# Nanobody Variants Against Hemerythrin

The target was hemerythrin from an alphaproteobacterium, a member of a protein family best known for binding oxygen at a pair of iron atoms. The binder was a nanobody, a single antibody domain that reaches its target mainly through three loops, CDR1, CDR2 and CDR3. Everything below, structures and outcomes alike, was computed; nothing was measured in a laboratory, and whether any of these designs really binds is unknown.

Target sequence (hemerythrin): MMAARAAAEVAMTIPDPAPAGDTDRNAPRPSTLPLVEVIPSSLLDEPLAYIFADHVRQRMICSALRRFALSGKVDRREADMVVTFLSHDVPLDHEDEEMDLFPAVRRRALREDNLGVVFARLLEDHRRAQSAVDKIVAELSVQSAEVVQVSSAARELMQAYASSESGHLAIENGIVLAIARIRLTRGDLGAMARRMKARRGVAH

Starting nanobody sequence: QVQLQESGGGLVQPGGSLRLSCAASGSSFRFYSPGWYRQPPGKQREWVATITIGGRTNYADSVKGRFAISRDNAKNTVYLQMNDLKPEDTAVYYCNAKNRRTISWGQGTQVTVSS

Residues are numbered sequentially along each chain, not by an antibody scheme. In the starting model, the nanobody lay across a mostly helical face of the target. In CDR1, Phe31 packed on target Arg199, Arg200 and Gly201, while Ser33 hydrogen-bonded to the backbone of target Ser87. In CDR2, Thr50 and Asn58 both hydrogen-bonded to target Asp134, Thr52 lay on target Pro91, Ile53 sat against target His88 and Leu92, and Arg56 formed a salt bridge with target Glu98. In CDR3, Lys98 packed on target Val83, Ser87 and Val137, Arg100 on target Val38 and His88, and Ile103 on target Asp80, Val83 and Thr84. Framework residues Tyr37, Arg45, Trp47 and Trp105 added contacts around target Asp134, Ala138, Ser141 and Val142.

Each variant below was built on the parent, meaning the best design so far. A useful exercise is to guess each outcome once the mutations are named.

1. The first variant combined threonine 52 to leucine, arginine 100 to threonine, arginine 101 to lysine and isoleucine 103 to valine. It was expected to be a far weaker binder, and the parent was kept. Thr52 had lain on target Pro91, Arg100 had reached target Val38 and His88, and Ile103 had filled the area around target Val83; Arg101 had only grazed target Thr84. The model of the variant was too uncertain to show what replaced these contacts. Threonine is much shorter than arginine, so lost reach at position 100 may have contributed, but the four changes cannot be separated.

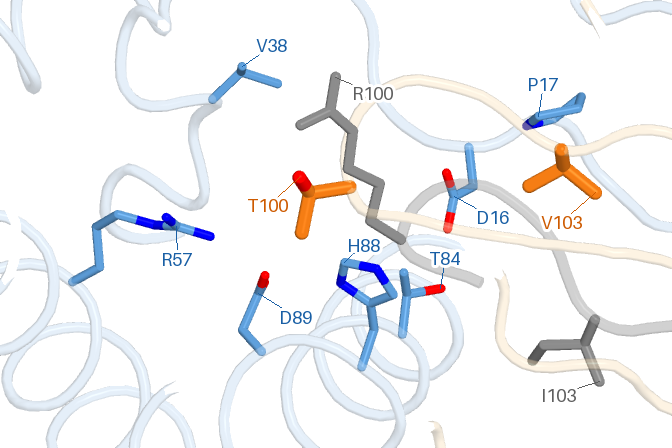
Close-up of arginine 100 to threonine and isoleucine 103 to valine, with the old side chains in gray, the new ones in orange and target residues, including Val38, Thr84 and His88, in blue. Only one of the repeated predictions is pictured each time, with dashes for its possible hydrogen bonds; the text counts only contacts that most of the models share.

2. Next came phenylalanine 31 to leucine, threonine 52 to valine, asparagine 99 to isoleucine and threonine 102 to leucine. The result was a large predicted loss, so the parent stayed. Leu31 kept packing on target Arg200 and gained a backbone hydrogen bond to target His88, but no longer packed on Arg199 or Gly201. Val52 still covered target Pro91, Ile99 now packed on target His88, and Leu102 touched target Thr84 as lightly as threonine had. Elsewhere, Thr50 lost its hydrogen bond to target Asp134 and Arg100 its packing on His88. Losing the aromatic ring at position 31 may have hurt, though no single mutation can be blamed.

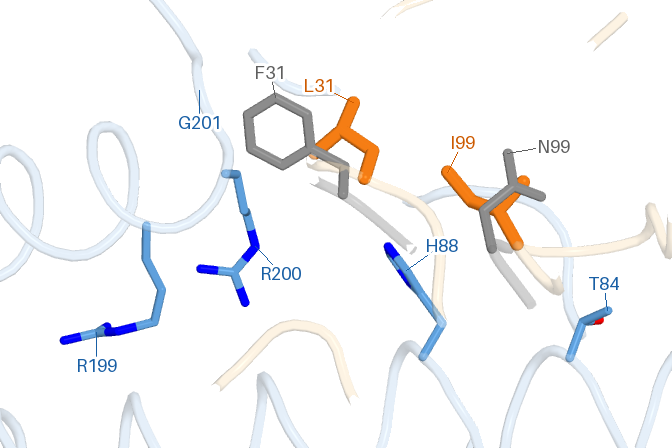
Close-up of phenylalanine 31 to leucine and asparagine 99 to isoleucine, near target Thr84, His88, Arg199, Arg200 and Gly201.

3. A single mutation followed in CDR2: threonine 50 to arginine. This too was expected to reduce affinity greatly, and the parent was unchanged. Thr50 had hydrogen-bonded to target Asp134 and packed on it; Arg50 still packed there and formed a salt bridge with the same aspartate. On charge alone that looks favorable, so the contacts do not explain the loss. One possibility is that the much larger side chain fits poorly in a place that held a small one.

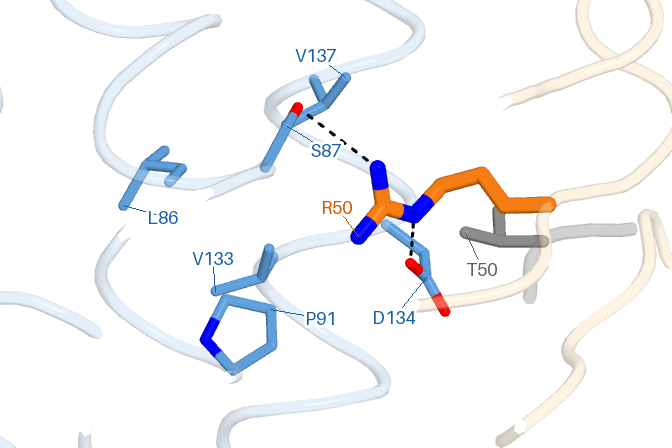
Close-up of threonine 50 to arginine, with target Leu86, Ser87, Pro91, Val133, Asp134 and Val137.

4. Also in CDR2, the next variant changed arginine 56 to tryptophan. It was expected to be a far weaker binder, and the parent was retained. Arg56 had paired its positive charge with target Glu98. The modelling gave no reliable position for Trp56, but tryptophan carries no charge and could not replace that salt bridge, which probably matters beside an acidic residue.

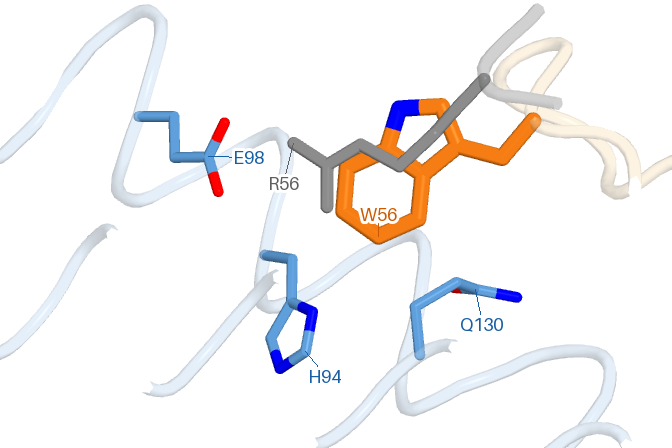
Close-up of arginine 56 to tryptophan, with target His94, Glu98 and Gln130.

5. This variant joined glycine 54 to glutamate, asparagine 58 to threonine, asparagine 96 to valine and arginine 101 to lysine. A large predicted loss followed, and none of the four was carried forward. In the parent, Gly54 brushed target Glu95, Asn58 hydrogen-bonded to target Asp134, Arg101 lightly touched target Thr84, and Asn96 had no lasting contact. The new arrangement could not be modelled with confidence. Placing a glutamate near target Glu95 sets like charges close together, which may have contributed.

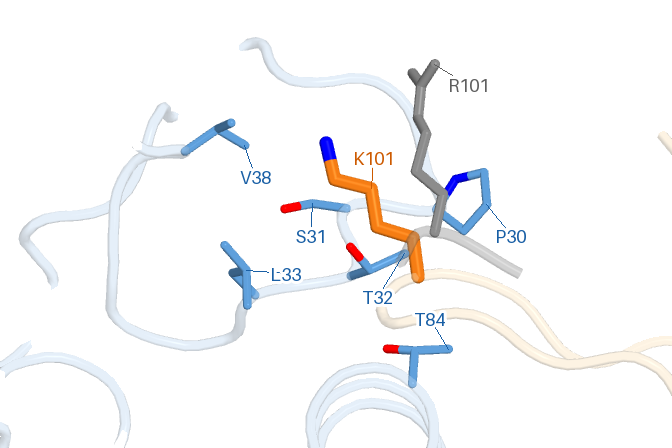
Close-up of arginine 101 to lysine, with the variant laid onto the earlier design's pose, near target Pro30, Ser31, Thr32, Leu33, Val38 and Thr84.

6. In CDR3, asparagine 99 to leucine was tried alone. The variant was expected to be a weaker binder, and the parent stood. Asn99 had made only slight contact with target Thr84 and His88, whereas Leu99 packed firmly on His88. Arg101 also gained packing on target Met81, but Arg100 lost its own packing on His88. The bulkier leucine may simply have taken arginine's place there.

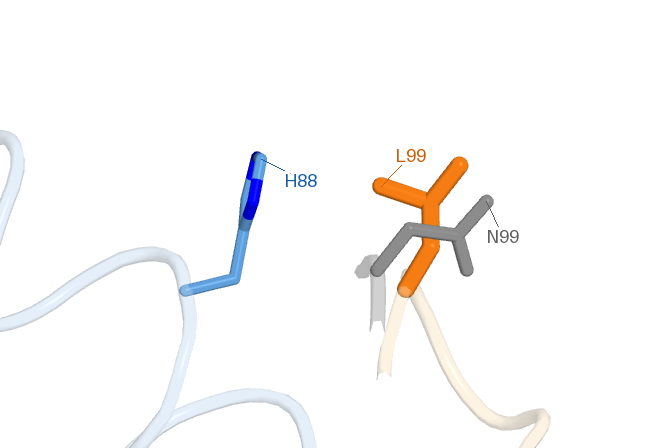
Close-up of asparagine 99 to leucine beside target His88.

7. Four mutations were combined here: threonine 50 to histidine, lysine 98 to asparagine, arginine 100 to leucine and isoleucine 103 to glutamine. Affinity was expected to fall sharply, leaving the parent in place. These positions had supplied the hydrogen bond to target Asp134 and much of the CDR3 packing, on target Val38, Val83, Thr84, Ser87, His88 and Val137. No dependable pose emerged for the variant. Glutamine is polar where isoleucine had packed against target Val83, a plausible but unisolated part of the problem.

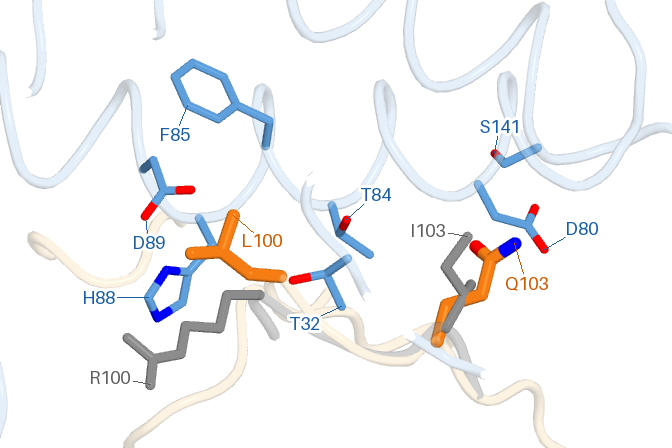
Close-up of arginine 100 to leucine and isoleucine 103 to glutamine, with the variant laid onto the earlier design's pose, near target residues including Asp80, Thr84 and His88.

8. Phenylalanine 31 to asparagine tested CDR1 by itself. The outcome was a predicted loss, and the parent kept its phenylalanine. Phe31 had packed on target Arg199, Arg200 and Gly201; Asn31 made only passing contact with target His88 and Arg200. Ile53 also lost its packing on target Leu92. A small polar side chain probably cannot replace the broad surface of an aromatic ring.

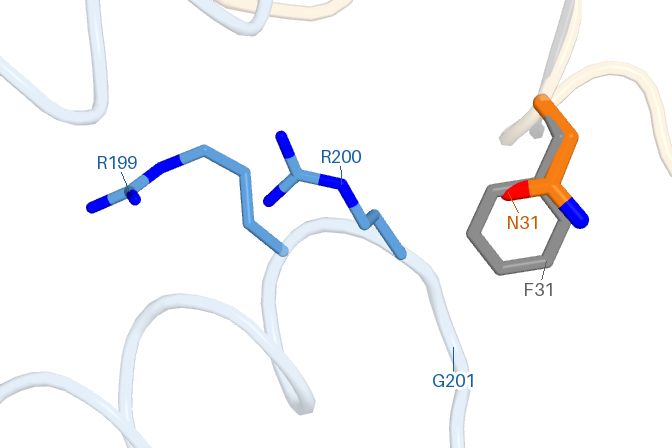
Close-up of phenylalanine 31 to asparagine, with target Arg199, Arg200 and Gly201.

9. The next variant carried threonine 50 to valine, glycine 54 to aspartate, arginine 56 to glycine and asparagine 99 to phenylalanine. It was expected to be a much weaker binder, so the parent remained. Thr50 had bonded to target Asp134, Arg56 had bridged to target Glu98, and Gly54 and Asn99 had made only light contacts. The variant's own contacts could not be read reliably. Adding a negative charge and removing a positive one near target Glu95 and Glu98 may have been unfavorable.

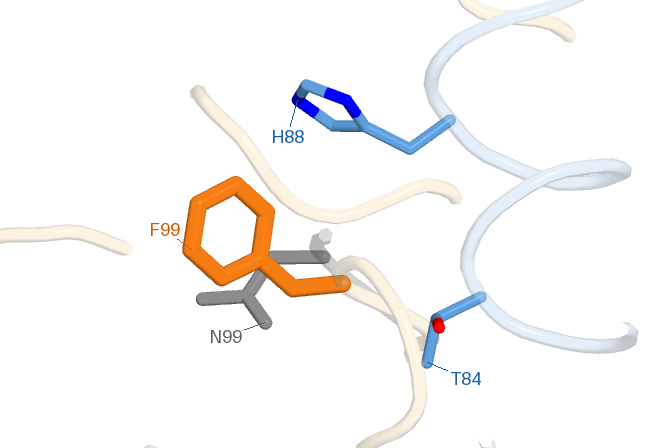
Close-up of asparagine 99 to phenylalanine, with the variant laid onto the earlier design's pose, near target Thr84 and His88.

10. Serine 33 to phenylalanine, threonine 50 to serine, threonine 52 to alanine and isoleucine 53 to valine were introduced together. They brought a large predicted loss, and the parent was not replaced. Ser33 had hydrogen-bonded to the backbone of target Ser87, Thr50 to target Asp134, while Thr52 and Ile53 had packed on target Pro91, His88 and Leu92. The computed placement of the variant was not trustworthy. Phenylalanine is far larger than serine and cannot make its side-chain hydrogen bond, a likely but unproven contributor.

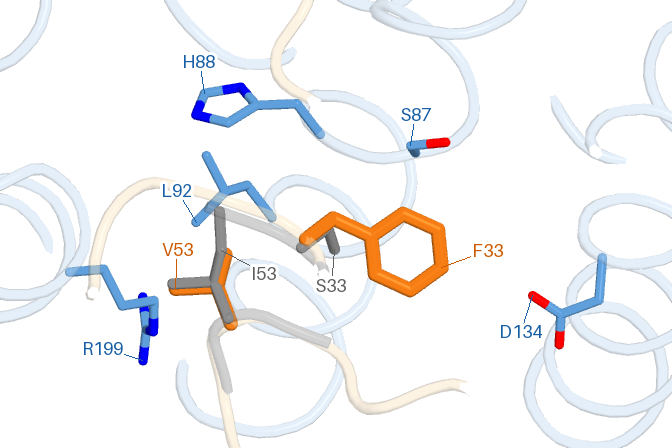
Close-up of serine 33 to phenylalanine and isoleucine 53 to valine, with the variant laid onto the earlier design's pose, near target Ser87, His88, Leu92, Asp134 and Arg199.

11. A lone CDR3 mutation came next: isoleucine 103 to threonine. The variant was expected to bind far more weakly, and the parent was kept. Ile103 had packed on target Asp80, Val83 and Thr84; Thr103 held no lasting contact. Ser33 and Arg45 also lost packing, on target Ser87 and Val142, while Thr52 and Asn58 gained some on target Gln130 and Ser131. Threonine is smaller and more polar than isoleucine, which probably suits this partly greasy spot less well.

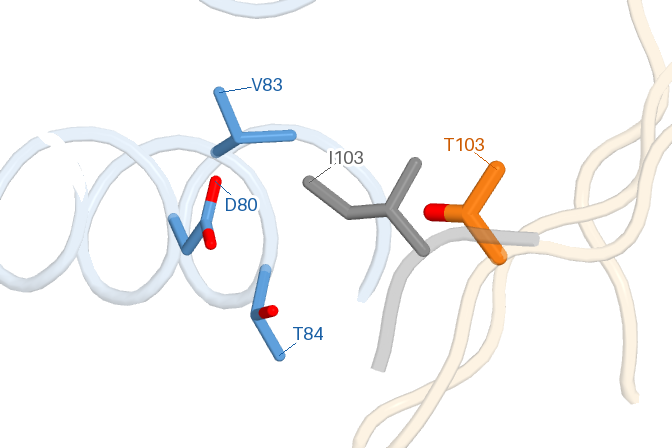
Close-up of isoleucine 103 to threonine, with target Asp80, Val83 and Thr84.

12. Arginine 101 to glycine was then tested alone in CDR3. It gave a predicted loss, and the parent stayed. Arg101 had barely met target Thr84, whereas Gly101 made a backbone hydrogen bond to it. Asn99 gained a hydrogen bond to target His88, while Arg100 gave up its backbone bond to Thr84. These exchanges look roughly balanced and do not explain the result.

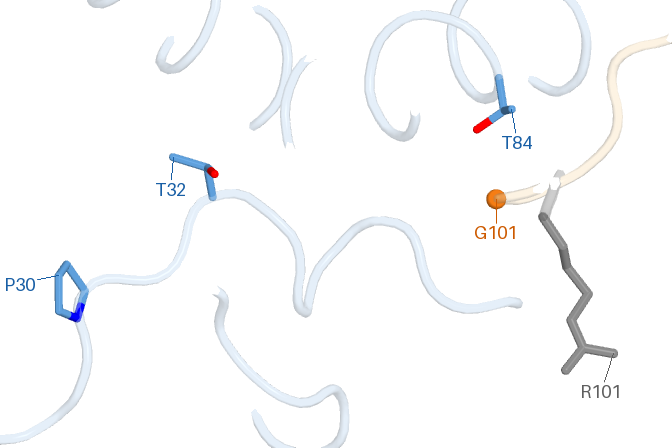
Close-up of arginine 101 to glycine, with target Pro30, Thr32 and Thr84.

13. Threonine 52 to alanine returned, this time alone. It produced a predicted gain, and the variant became the new parent, with Ala52 carried forward. Thr52 had packed on target Pro91; Ala52 made no lasting contact. Tyr37 gained packing on target Ser141, yet Ser33 lost its hydrogen bond to the backbone of target Ser87, and Thr50 lost its contacts with target Asp134. More was lost than gained, so the contacts do not account for the improvement.

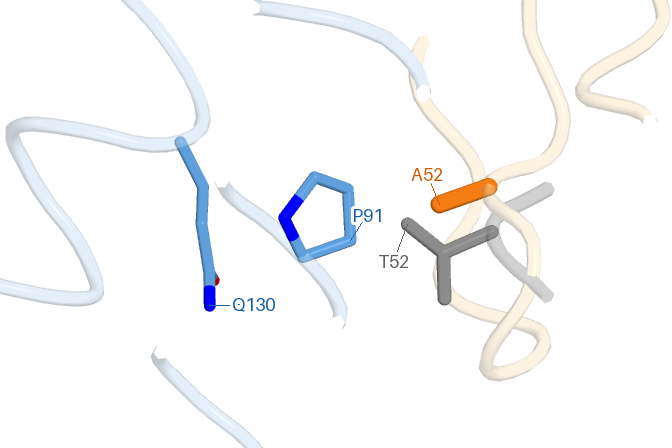
Close-up of threonine 52 to alanine, with target Pro91 and Gln130.

14. Built on that parent, the next variant combined serine 33 to threonine, alanine 52 to threonine, asparagine 58 to serine and lysine 98 to isoleucine. It was expected to enhance affinity and became the parent, carrying all four changes forward and so restoring the original Thr52. Thr33 hydrogen-bonded to the backbone of target Ser87, and Thr52 again packed on target Pro91. Ser58 kept the hydrogen bond to target Asp134 but not the packing. Ile98 packed on target Thr84 and Ser87, where Lys98 had packed on Val83, Ser87 and Val137. The regained hydrogen bond at position 33 may have helped, but the credit cannot be divided.

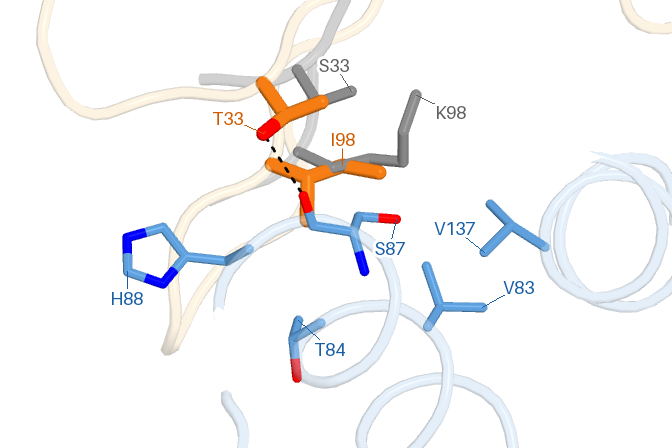
Close-up of lysine 98 to isoleucine and serine 33 to threonine, with target Val83, Thr84, Ser87, His88 and Val137.

15. Phenylalanine 31 to leucine, glycine 54 to aspartate, arginine 56 to asparagine and arginine 101 to tyrosine were made together on the new parent. The variant was expected to be a far weaker binder, and none was kept. Leu31 retained only the packing on target Arg200. Arg56, which in this parent bridged to target Asp134 and packed on Gln130, gave way to an asparagine without lasting contact. Tyr101 packed on target Val38 and Ser58 on Asp134, but Asp54 sat close to target Glu95. Repulsion between those like charges may have been one cause among several.

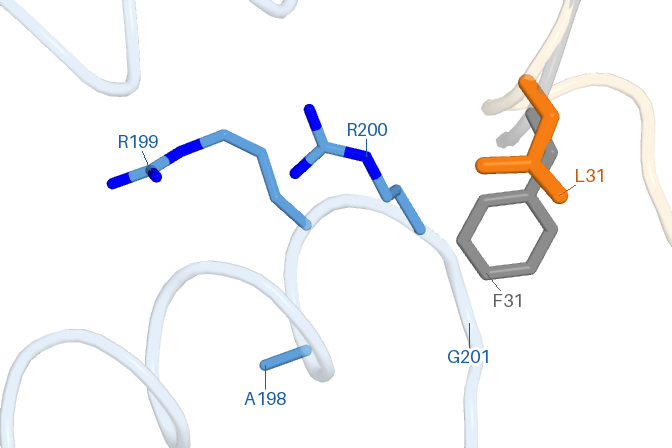
Close-up of phenylalanine 31 to leucine, with target Ala198, Arg199, Arg200 and Gly201.

16. Arginine 101 to glycine was repeated on the newer parent. Again the variant was expected to be a weaker binder, and Arg101 was retained. Both residues made only faint contact with target Thr84, but the whole pose shifted. Thr33 exchanged its contacts with target Ser87 for a hydrogen bond and packing on target His88, and target Val142 was packed by Gln44 instead of Tyr37. The contacts show a rearrangement, not a clear reason for the loss.

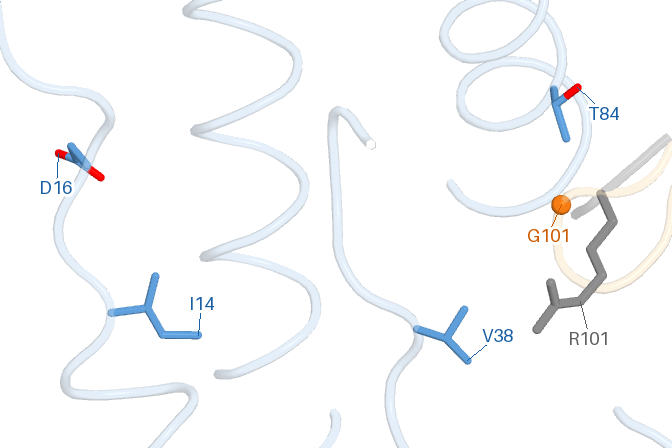
Close-up of arginine 101 to glycine on the newer parent, with target Ile14, Asp16, Val38 and Thr84.

17. The neighboring CDR3 residue was changed next, threonine 102 to glycine. A large predicted loss resulted, and the parent was unchanged. Position 102 touched target Thr84 only lightly before and after. The visible difference was next door, where Ile103 lost its packing on target Asp80 and Thr84. Glycine has no side chain, so Thr102 may help hold its neighbor in place.

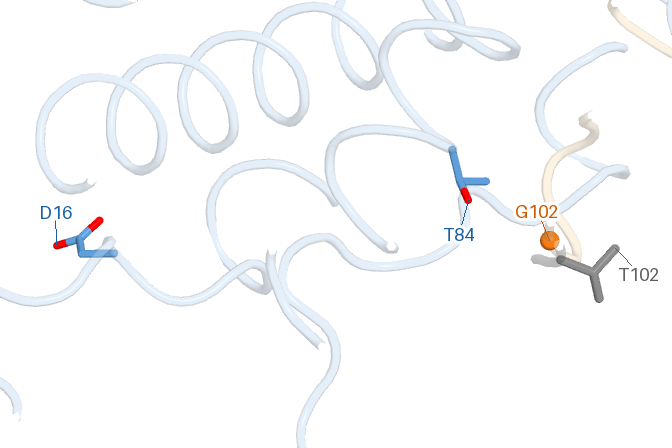
Close-up of threonine 102 to glycine, with target Asp16 and Thr84.

18. Serine 28 to glycine altered CDR1 away from the contact surface. Predicted affinity was essentially unchanged, and the mutation was not adopted. Neither residue made a lasting contact with the target. Thr33 lost its packing on target Ser87, apparently with little effect, and the small change in size at position 28 seems to matter little.

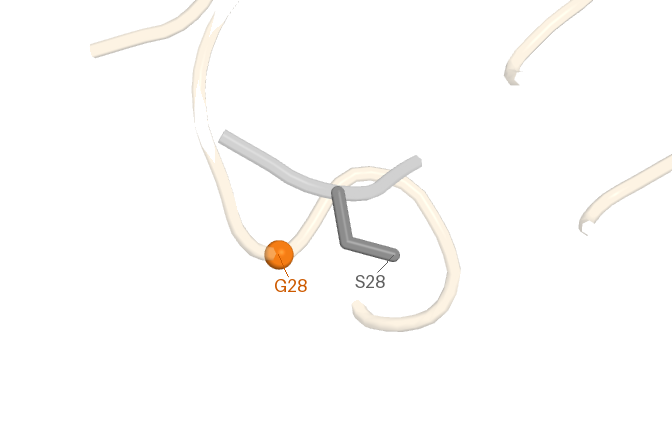
Close-up of serine 28 to glycine, where no target residue is close enough to be drawn.

The best design overall was therefore the parent established by variant 14. It differs from the start by serine 33 to threonine, asparagine 58 to serine and lysine 98 to isoleucine, and is predicted to be a stronger binder than the starting design, with a confidently modelled interface.

Final nanobody sequence: QVQLQESGGGLVQPGGSLRLSCAASGSSFRFYTPGWYRQPPGKQREWVATITIGGRTSYADSVKGRFAISRDNAKNTVYLQMNDLKPEDTAVYYCNAINRRTISWGQGTQVTVSS

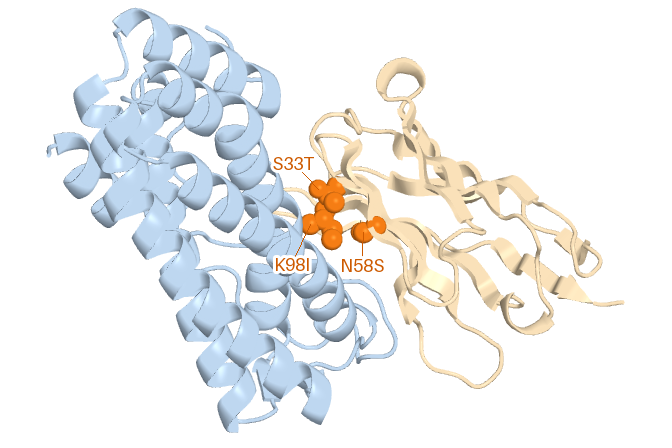
The whole final complex, with the target in pale blue, the binder in pale orange and the side chains that differ from the start as orange spheres.

What does this target want from a binder? The predictions favor a greasy anchor at CDR3 position 103: isoleucine packs around target Asp80, Val83 and Thr84, and threonine alone was costly. Position 102 should keep its threonine, since glycine alone was also costly despite the light contact there. In CDR1, an aromatic phenylalanine at 31 suits target Arg199, Arg200 and Gly201; asparagine alone did worse, and leucine appeared only in groups that failed.

In CDR2, the predictions favor a positive arginine at 56, facing target Glu98 or Asp134, and a small, polar threonine at 50; arginine at 50 failed even with a salt bridge. A small residue fits position 52, where alanine helped alone and threonine belongs to the best design, while leucine and valine appeared only in failing groups. Acidic residues at 54, near target Glu95, are best avoided, though they too were tested only in combination.

In CDR3, asparagine at 99 was favored over leucine, and arginine at 101 over glycine on both parents, for reasons the contacts leave open. Arginine at 100 reaches target Val38 and His88, but its replacements were never tested singly. Threonine at 33, serine at 58 and isoleucine at 98 are favored as a set, with their separate contributions unknown. The framework contacts of Tyr37, Arg45 and Trp47 were never varied, so keeping them is the cautious choice.